# Editing an antibody against a RovC-like domain

The target is the T6SS transcription factor RovC-like DNA binding domain-containing protein from Hyphomicrobiales.

Target sequence: MNGSTGTDGTQSSTLRDEVPWSESLTSYDRQHFKIYLRILDACADNASEEEMAHRILGIDPSIEPVRAKKALRSHIDRANWMVTTGYKELFAG

Starting antibody Fv, numbered sequentially along each chain: VH: QVQLVQSGAEVKKPGSSVKVSCKASGYTFTDAAISWVRQAPGQGLEYLGIILPEFDYANYNEKFKGRVTITADKSTSTAYMELSSLRSEDTAVYYCARRPLSFGKGAPKKHVWGQGTMVTVSS VL: DVVMTQSPLSLPVTLGQPASISCRSSQSLSGGGVPYILYWFQQRPGQSPRRLIYKTSNRDSGVPDRFSGSGSGTDFTLKISRVEAEDVGVYYCMQQNLLSPTFGQGTKLEIK

The predicted pose of the binder on its target:
Amino acid sequence: MNGSTGTDGTQSSTLRDEVPWSESLTSYDRQHFKIYLRILDACADNASEEEMAHRILGIDPSIEPVRAKKALRSHIDRANWMVTTGYKELFAG
Amino acid sequence: QVQLVQSGAEVKKPGSSVKVSCKASGYTFTDAAISWVRQAPGQGLEYLGIILPEFDYANYNEKFKGRVTITADKSTSTAYMELSSLRSEDTAVYYCARRPLSFGKGAPKKHVWGQGTMVTVSS
Amino acid sequence: DVVMTQSPLSLPVTLGQPASISCRSSQSLSGGGVPYILYWFQQRPGQSPRRLIYKTSNRDSGVPDRFSGSGSGTDFTLKISRVEAEDVGVYYCMQQNLLSPTFGQGTKLEIK
């Protein structure tokens, strides 16, 4: 845990490289719903995977190319599940 | 108790823009989405788009993408729909509607519509 | 786009008699083991629409039990068991996907 820096660098502890998977909406889904929505918009606009990882997940693919690809794939898969299945639980009525 | 109150009727010239407001009350504003629907005279209902204020995220019917902008002001619990480059075919009653979200614990599940705002586009 | 087609478009009904409105989707609305998100709305003359039925068969609060919804796949039905004078208006089905919900063209119910 102690990877501290003496600079104003930030660590995101809220974003995971691998989305916790369930057949129902999860707490991670609720906390990061905006990520899925931005991925869907970006895919519709034909954004590159590198652009999405950097812009949406905050992972620089030039520095962490393997992490960027893995995290983005996981979040894309969950966003697609949301479009086909999860959205049915999104609205309370 | 849940209410959506819309701004008043507007008469606009072709090529101009209109911005309709939708003030929400009776619930925590971020616990529901606000969708926008229009109805031209003698015609059916047509979906324009939706905003999820919690996430500051709007999504639009592709037919209107590029002309419609939907926003929300959390501090005033108000959603807005702006339609630009108006044409006579845009003459319609514009409605906002509350869509409760499953993320809003304890929020009312009621589906509520605003009273409608007549927008007339004529030269 | 998912096209929703209603029939009939005009429905004259004798007071006290049943009424049935059909809504057909251009694509199957099934998936995920949960009933498809299909809604029915009522618009009385001069009023805003109100929701009657959500998720195919669930009545909204305050909706009389003479209204019922059913269906699956591409075929959905709204039934009114005994039409009352207050039921006059236009009825719309709507499918709700995440990105592009669409309405049927409406069915005008009137008392003959």
């Amino acid at each position: 845990m102690n990877g501290s820096t003496g600079t104003d660098g930030t660590q995101s502890s809220t974003l995971r490289d691998e989305v916790p998977w369930s057949e129902s909406l999860t707490s991670y889904d609720r906390q990061h719903f905006k990520i899925y929505l931005r991925i869907l918009d970006a895919c519709a606009d034909n954004a590159s995977e590198e652009e999405m990882a950097h812009r949406i997940l905050g992972i620089d693919p030039s520095i962490e190319p393997v992490r960027a690809k893995k995290a983005l794939r996981s979040h894309i898969d969950r966003a697609n599940w949301m479009v086909t299945t999860g959205y049915k639980e999104l609205f309370a009525g | 108790q849940v209410q959506l109150v819309q701004s008043g009727a507007e008469v606009k010239k072709p090529g101009s823009s209109v911005k309709v407001s939708c003030k929400a009350s009776g619930y925590t504003f971020t616990d529901a989405a606000i969708s926008w629907v229009r109805q031209a005279p003698g015609q059916g209902l047509e979906y324009l788009g939706i905003i999820l204020p919690e996430f500051d995220y709007a999504n639009y019917n592709e037919k209107f993408k590029g002309r419609v902008t939907i926003t929300a002001d959390k501090s005033t619990s108000t959603a807005y729909m702006e339609l630009s480059s108006l044409r006579s075919e845009d003459t319609a009653v514009y409605y906002c509607a509350r869509r409760p979200l499953s993320f809003g614990k304890g929020a009312p599940k009621k589906h509520v519509w605003g009273q409608g705002t007549m927008v007339t586009v004529s030269s | 786009d998912v096209v929703m087609t209603q029939s009939p478009l005009s429905l004259p009904v004798t007071l006290g008699q049943p009424a049935s409105i059909s809504c057909r989707s251009s694509q199957s609305l099934s998936g995920g083991g949960v009933p498809y998100i299909l809604y029915w709305f009522q618009q009385r003359p001069g009023q805003s629409p109100r929701r009657l039925i959500y998720k195919t068969s669930n009545r909204d609060s305050g909706v009389p039990d003479r209204f019922s919804g059913s269906g699956s796949g591409t075929d959905f039905t709204l039934k009114i068991s005994r039409v009352e004078a207050e039921d006059v208006g236009v009825y719309y089905c709507m499918q709700q996907n995440l990105l592009s919900p669409t309405f049927g063209q409406g069915t005008k119910l009137e008392i003959k």

Every structure and binding outcome here is a computed prediction, with nothing measured.

## Trial 1: heavy S102→Q

Would heavy S102→Q help or hurt the interaction?

Result: Neither, really, as predicted. In CDR-H3, serine hydrogen-bonds to the backbone of target E89 and L90. Glutamine rests against both instead and keeps the backbone-to-backbone bond with L90, apparently an even trade. The starting design remains the current lead.

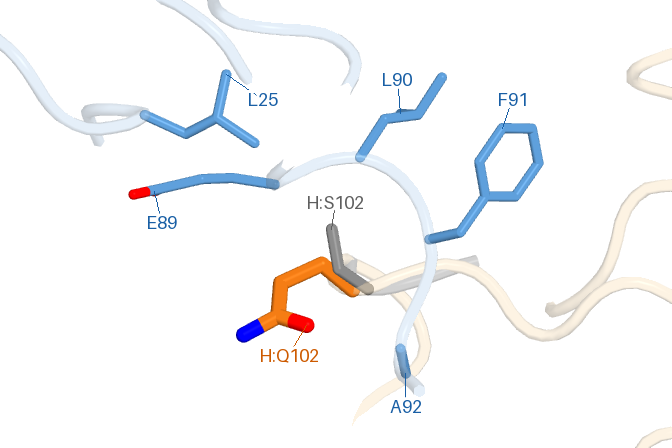
Heavy S102→Q near target E89 and L90, with the old side chain gray, the new one orange and target residues blue. Throughout, dashed lines are the polar contacts of just the one model drawn; a bond that most other predictions lack is treated as absent in the text.

## Trial 2: heavy F55→Y + heavy R99→S

Is this pair positive, negative or null for affinity?

Result: Strongly negative, by prediction. Heavy F55 in CDR-H2 normally touches target F33, and heavy R99 in CDR-H3 touches target F91. Serine may be too short to reach F91, but the variant cannot be placed reliably, and the pair is dropped.

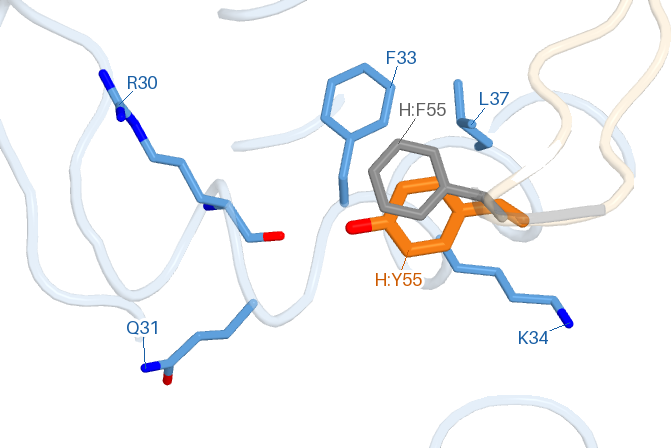
Heavy F55→Y, overlaid on the earlier pose, near target R30, F33 and K34.

## Trial 3: heavy R99→M + heavy F103→E

Do these edits make the antibody a weaker binder?

Result: Yes, far weaker in the model. Heavy F103 in CDR-H3 nestles among target L25, R30, F33 and L90, a largely greasy patch that probably suits glutamate poorly. The residue facing target F91 also changes, and no trustworthy complex emerges to separate the effects. Neither edit is kept.

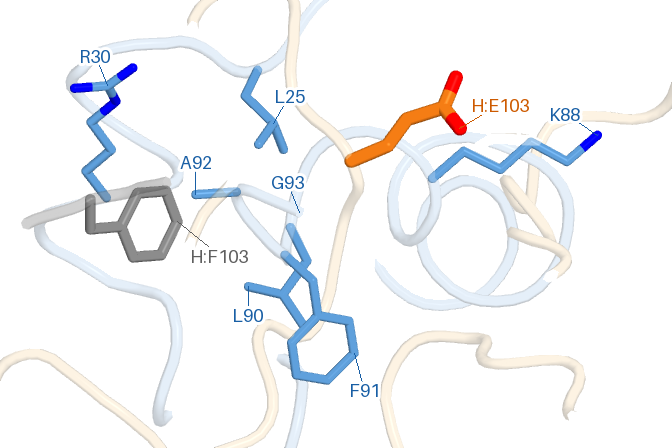
Heavy F103→E, overlaid on the earlier pose, with target L25, R30 and L90.

## Trial 4: heavy P100→D + light G31→M

Is binding impaired by this pair?

Result: Yes, predicted binding is badly impaired. Heavy P100 shares a backbone hydrogen bond with target A92, while light G31 in CDR-L1 has no lasting contact. Losing proline's rigidity could unsettle CDR-H3, though the new contacts are uncertain. The current lead stands.

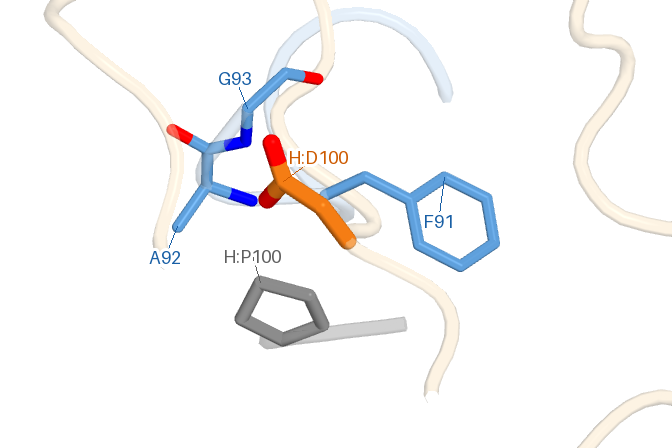
Heavy P100→D, overlaid on the earlier pose, beside target F91, A92 and G93.

## Trial 5: heavy P100→M + light Q96→M

Do these two methionines disrupt association with the target?

Result: Yes, modelled association is severely disrupted. They replace the proline bonded to target A92 and the CDR-L3 glutamine lying against target F91. No clear binding arrangement results, and both are discarded. Proline loss is a shared suspect with trial 4, though neither trial isolates it.

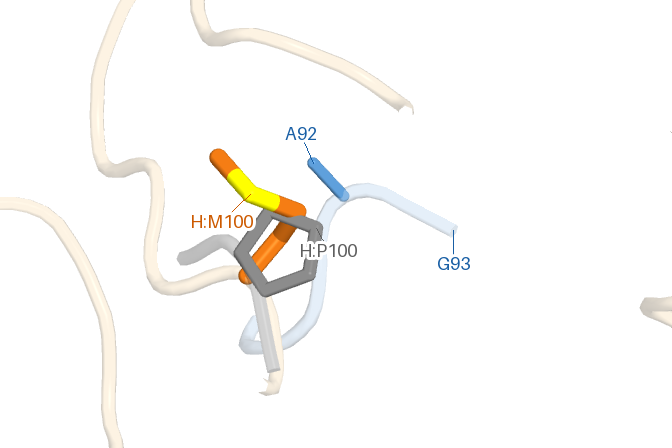
Heavy P100→M, overlaid on the earlier pose, beside target A92 and G93.

## Trial 6: heavy F55→Y

Would heavy F55→Y alone help or hurt?

Result: Help, the prediction says. The ring still meets target F33, and its new hydroxyl hydrogen-bonds to the backbone of target R30. The residue also gains packing and a backbone hydrogen bond with target K34. This becomes the current lead, and it points to heavy R99→S as the likely problem in trial 2.

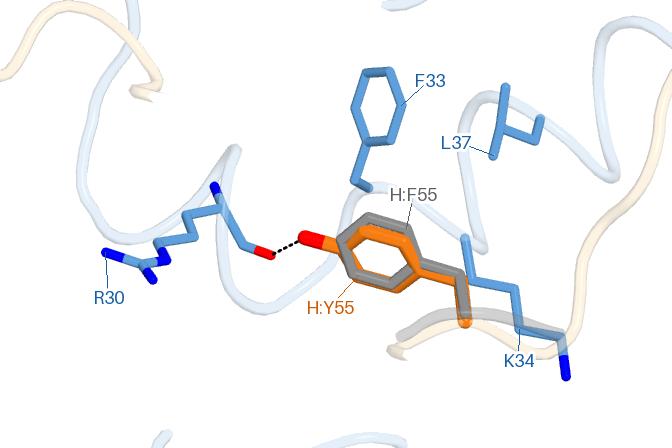
Heavy F55→Y beside target R30, F33, K34 and L37.

## Trial 7: heavy Y55→F + light N97→G

Does this pair rate as positive, negative or null for affinity?

Result: Negative, as computed. Phenylalanine keeps target F33 but gives up R30 and K34, which may be explanation enough. Light position 97 in CDR-L3 only grazes target Y87 and F91 either way. Elsewhere, heavy L52 loses target F33 and light Q96 loses target F91. The current lead is unchanged.

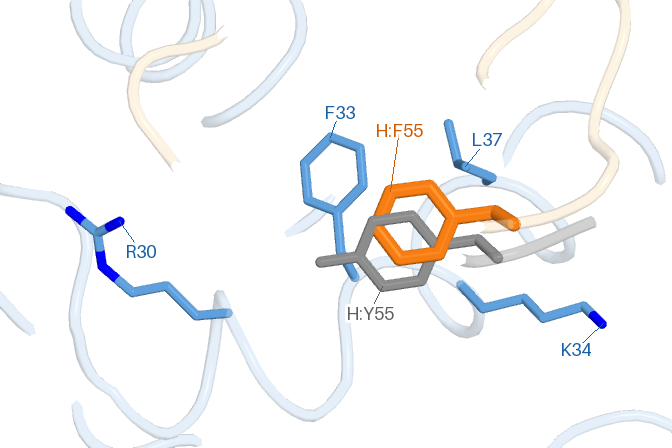
Heavy Y55→F beside target R30, F33 and K34.

## Trial 8: heavy L101→F + heavy S102→I

Do these neighboring edits weaken the binder?

Result: Yes, it is predicted to be much weaker. Heavy L101 sits against target L90 and F91, and heavy S102 bonds to the adjacent target backbone. Two bulkier side chains may crowd this stretch, but the model offers no dependable geometry to check. Both are left behind.

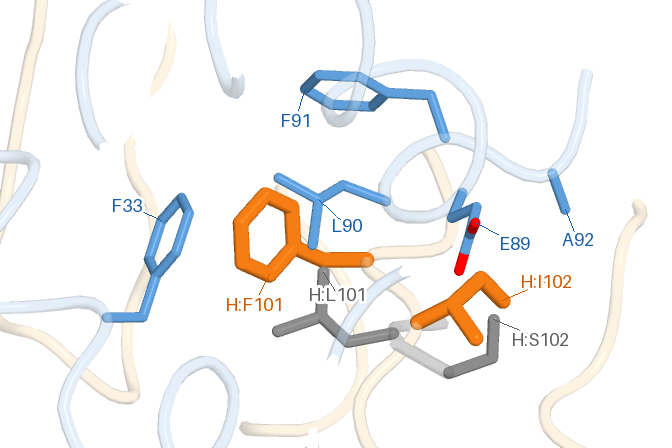
Heavy L101→F + heavy S102→I near target E89, L90 and F91.

## Trial 9: heavy Y57→H + light Y36→G

Is binding impaired by replacing these tyrosines?

Result: Not at all; predicted binding is enhanced. In CDR-H2, histidine keeps target L37 but loses tyrosine's packing and hydrogen bond with target D41. In CDR-L1, light Y36 has no stable contact, whereas glycine brushes target Y87 and K88.

Nearby, light G31 and V34 gain backbone hydrogen bonds to target K88, so glycine may let the loop settle closer. Neither edit can be credited alone, and both enter the current lead.

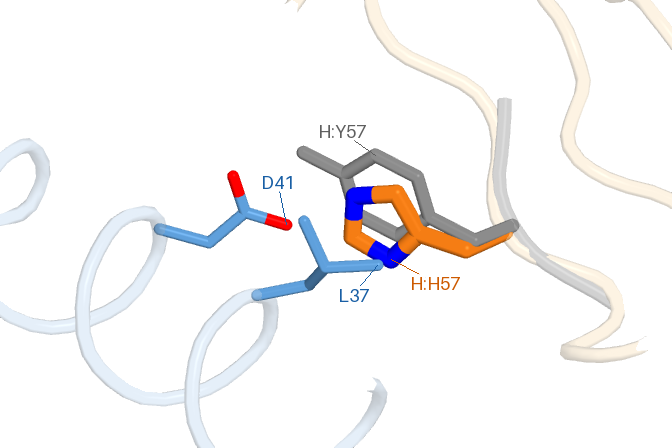
Heavy Y57→H beside target L37 and D41.

## Trial 10: heavy R99→Q + light G36→K

Does this pair disrupt association?

Result: Yes, a large disruption is expected. Glutamine may not reproduce arginine's packing against target F91, and lysine could stiffen CDR-L1 or repel target K88. With the variant's placement unresolved, both ideas remain guesses. Neither edit goes forward.

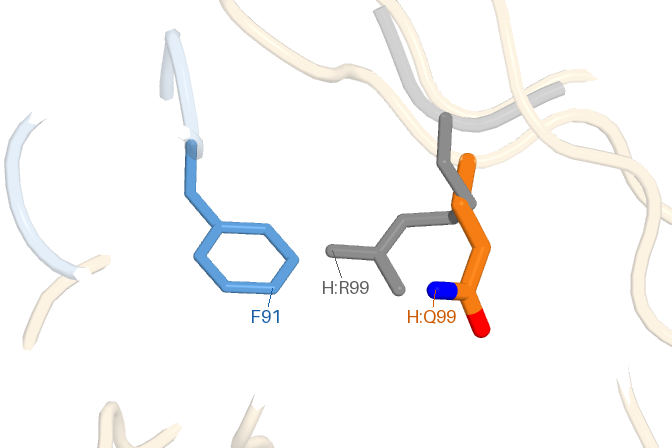
Heavy R99→Q beside target F91.

## Trial 11: heavy L52→I + heavy S102→L

Would these edits help or hurt the interaction?

Result: Hurt, by a wide predicted margin. Heavy L52 in CDR-H2 leans on target F33, and isoleucine branches differently. Leucine at heavy 102 cannot make serine's side-chain hydrogen bonds to target E89 and L90. No convincing complex shows which matters, and the current lead holds.

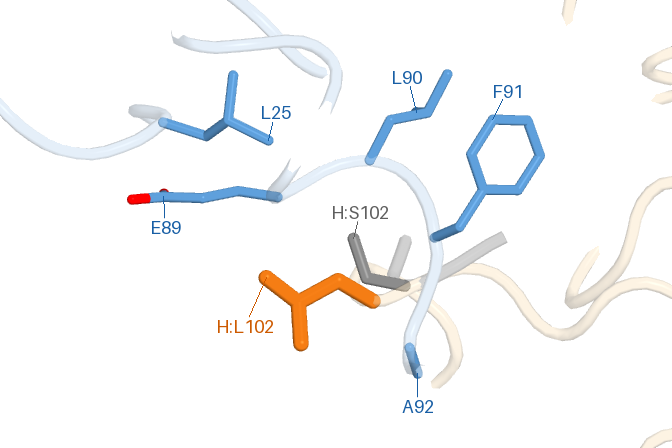
Heavy S102→L near target E89, L90 and F91.

## Trial 12: light G31→D + light L98→F

Is this combination positive, negative or null for affinity?

Result: Positive, according to the model. In CDR-L3, light L98 touches target M82 and Y87. Phenylalanine keeps both and reaches F33, L40 and V83, plausibly filling a hydrophobic hollow. Light D31 retains the backbone bond to target K88 and may complement its charge. The edits are untested separately and join the current lead together.

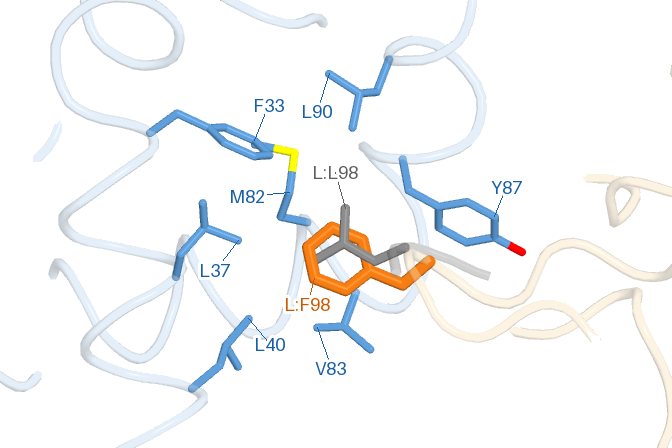
Light L98→F among target F33, L40, M82, V83 and Y87.

## Trial 13: heavy S102→A + light Y54→I

Does this pair make a weaker binder?

Result: Yes, weaker by prediction. Alanine keeps the backbone bond with target L90 and rests against it, but the hydroxyl's bonds to E89 and L90 vanish. Light I54, in the framework, touches target G93 as tyrosine does, yet neighboring light K55 loses G93 and its bond to target F91. Either edit could be responsible, and neither stays.

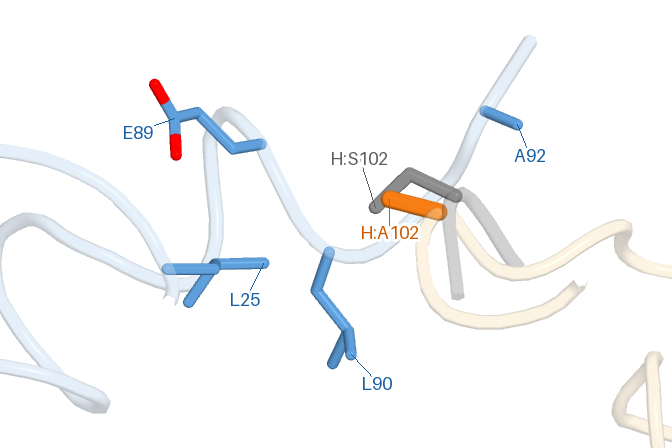
Heavy S102→A near target E89 and L90.

## Trial 14: heavy F103→E + heavy G104→Q

Is binding impaired by these CDR-H3 edits?

Result: Yes, modelled binding is greatly impaired. Glutamate still touches target R30 but loses L25, F33, L90 and the backbone bond to R30. Heavy position 104 loses its faint touch on R30, and the heavy D31 salt bridge and heavy Y55 hydrogen bond to that residue also disappear. As in trial 3, the missing ring is a likely cause. The pair is rejected.

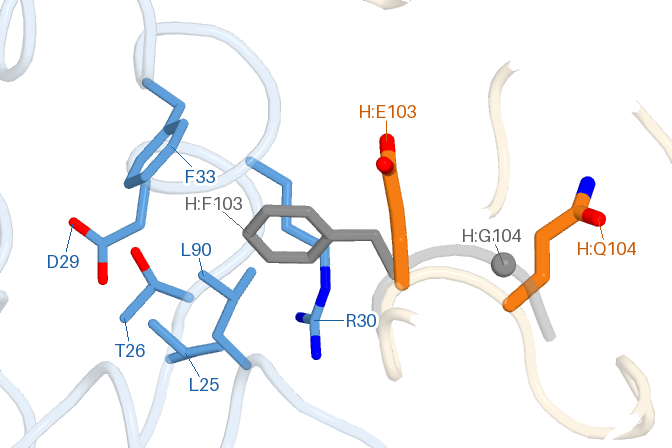
Heavy F103→E + heavy G104→Q near target L25, R30, F33 and L90.

## Trial 15: light P35→E + light Q96→W

Do these edits disrupt association with the target?

Result: Yes, computed association suffers. Tryptophan keeps glutamine's contact with target F91 and adds Y87, while light position 35 skims target K88 before and after. These local contacts don't explain the decline, though heavy D31 does lose its salt bridge with target R30. Both edits are set aside.

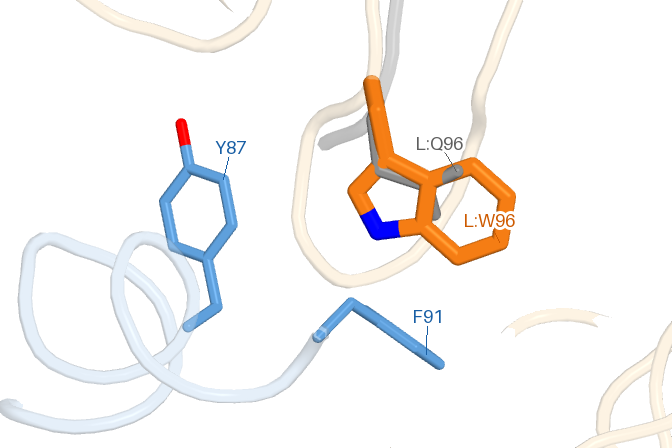
Light Q96→W beside target Y87 and F91.

## The final design

The best design comes from trial 12 and carries heavy F55→Y + heavy Y57→H + light G31→D + light Y36→G + light L98→F. It ranks far above the start, with a confidently predicted interface.

Final sequence: VH: QVQLVQSGAEVKKPGSSVKVSCKASGYTFTDAAISWVRQAPGQGLEYLGIILPEYDHANYNEKFKGRVTITADKSTSTAYMELSSLRSEDTAVYYCARRPLSFGKGAPKKHVWGQGTMVTVSS VL: DVVMTQSPLSLPVTLGQPASISCRSSQSLSDGGVPGILYWFQQRPGQSPRRLIYKTSNRDSGVPDRFSGSGSGTDFTLKISRVEAEDVGVYYCMQQNFLSPTFGQGTKLEIK

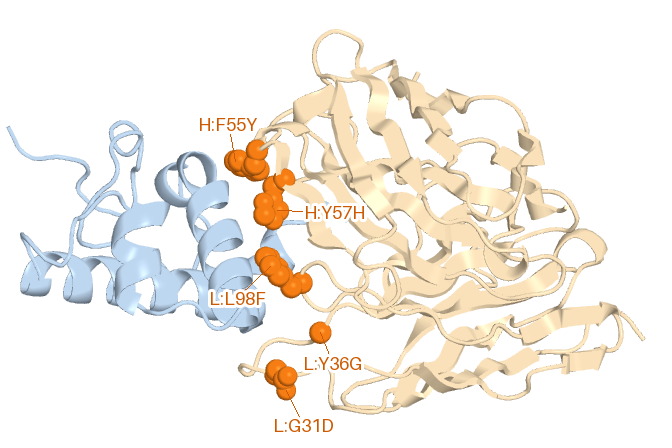
The final complex, with the target pale blue, the binder pale orange and side chains that differ from the start as orange spheres.

## What this target wants

The predictions favor aromatic rings against the target's helices: heavy F103 by target L25, F33 and L90, light F98 by target L40, M82 and Y87, and heavy Y55 on target F33 with its hydroxyl reaching the R30 backbone.

Along target E89 to A92, they favor keeping long heavy R99, rigid P100, hydrophobic L101 and a polar residue at 102, where serine and glutamine fare alike. Flexible light G36 is favored alongside heavy H57, perhaps because it helps the CDR-L1 backbone engage target K88.

They argue against replacing heavy R99 or P100, putting a charge like glutamate's at heavy 103, or making heavy 102 nonpolar, although each warning rests on paired edits. Extra bulk is no guarantee either: light W96 touches more of the target, yet its variant is predicted to bind less well.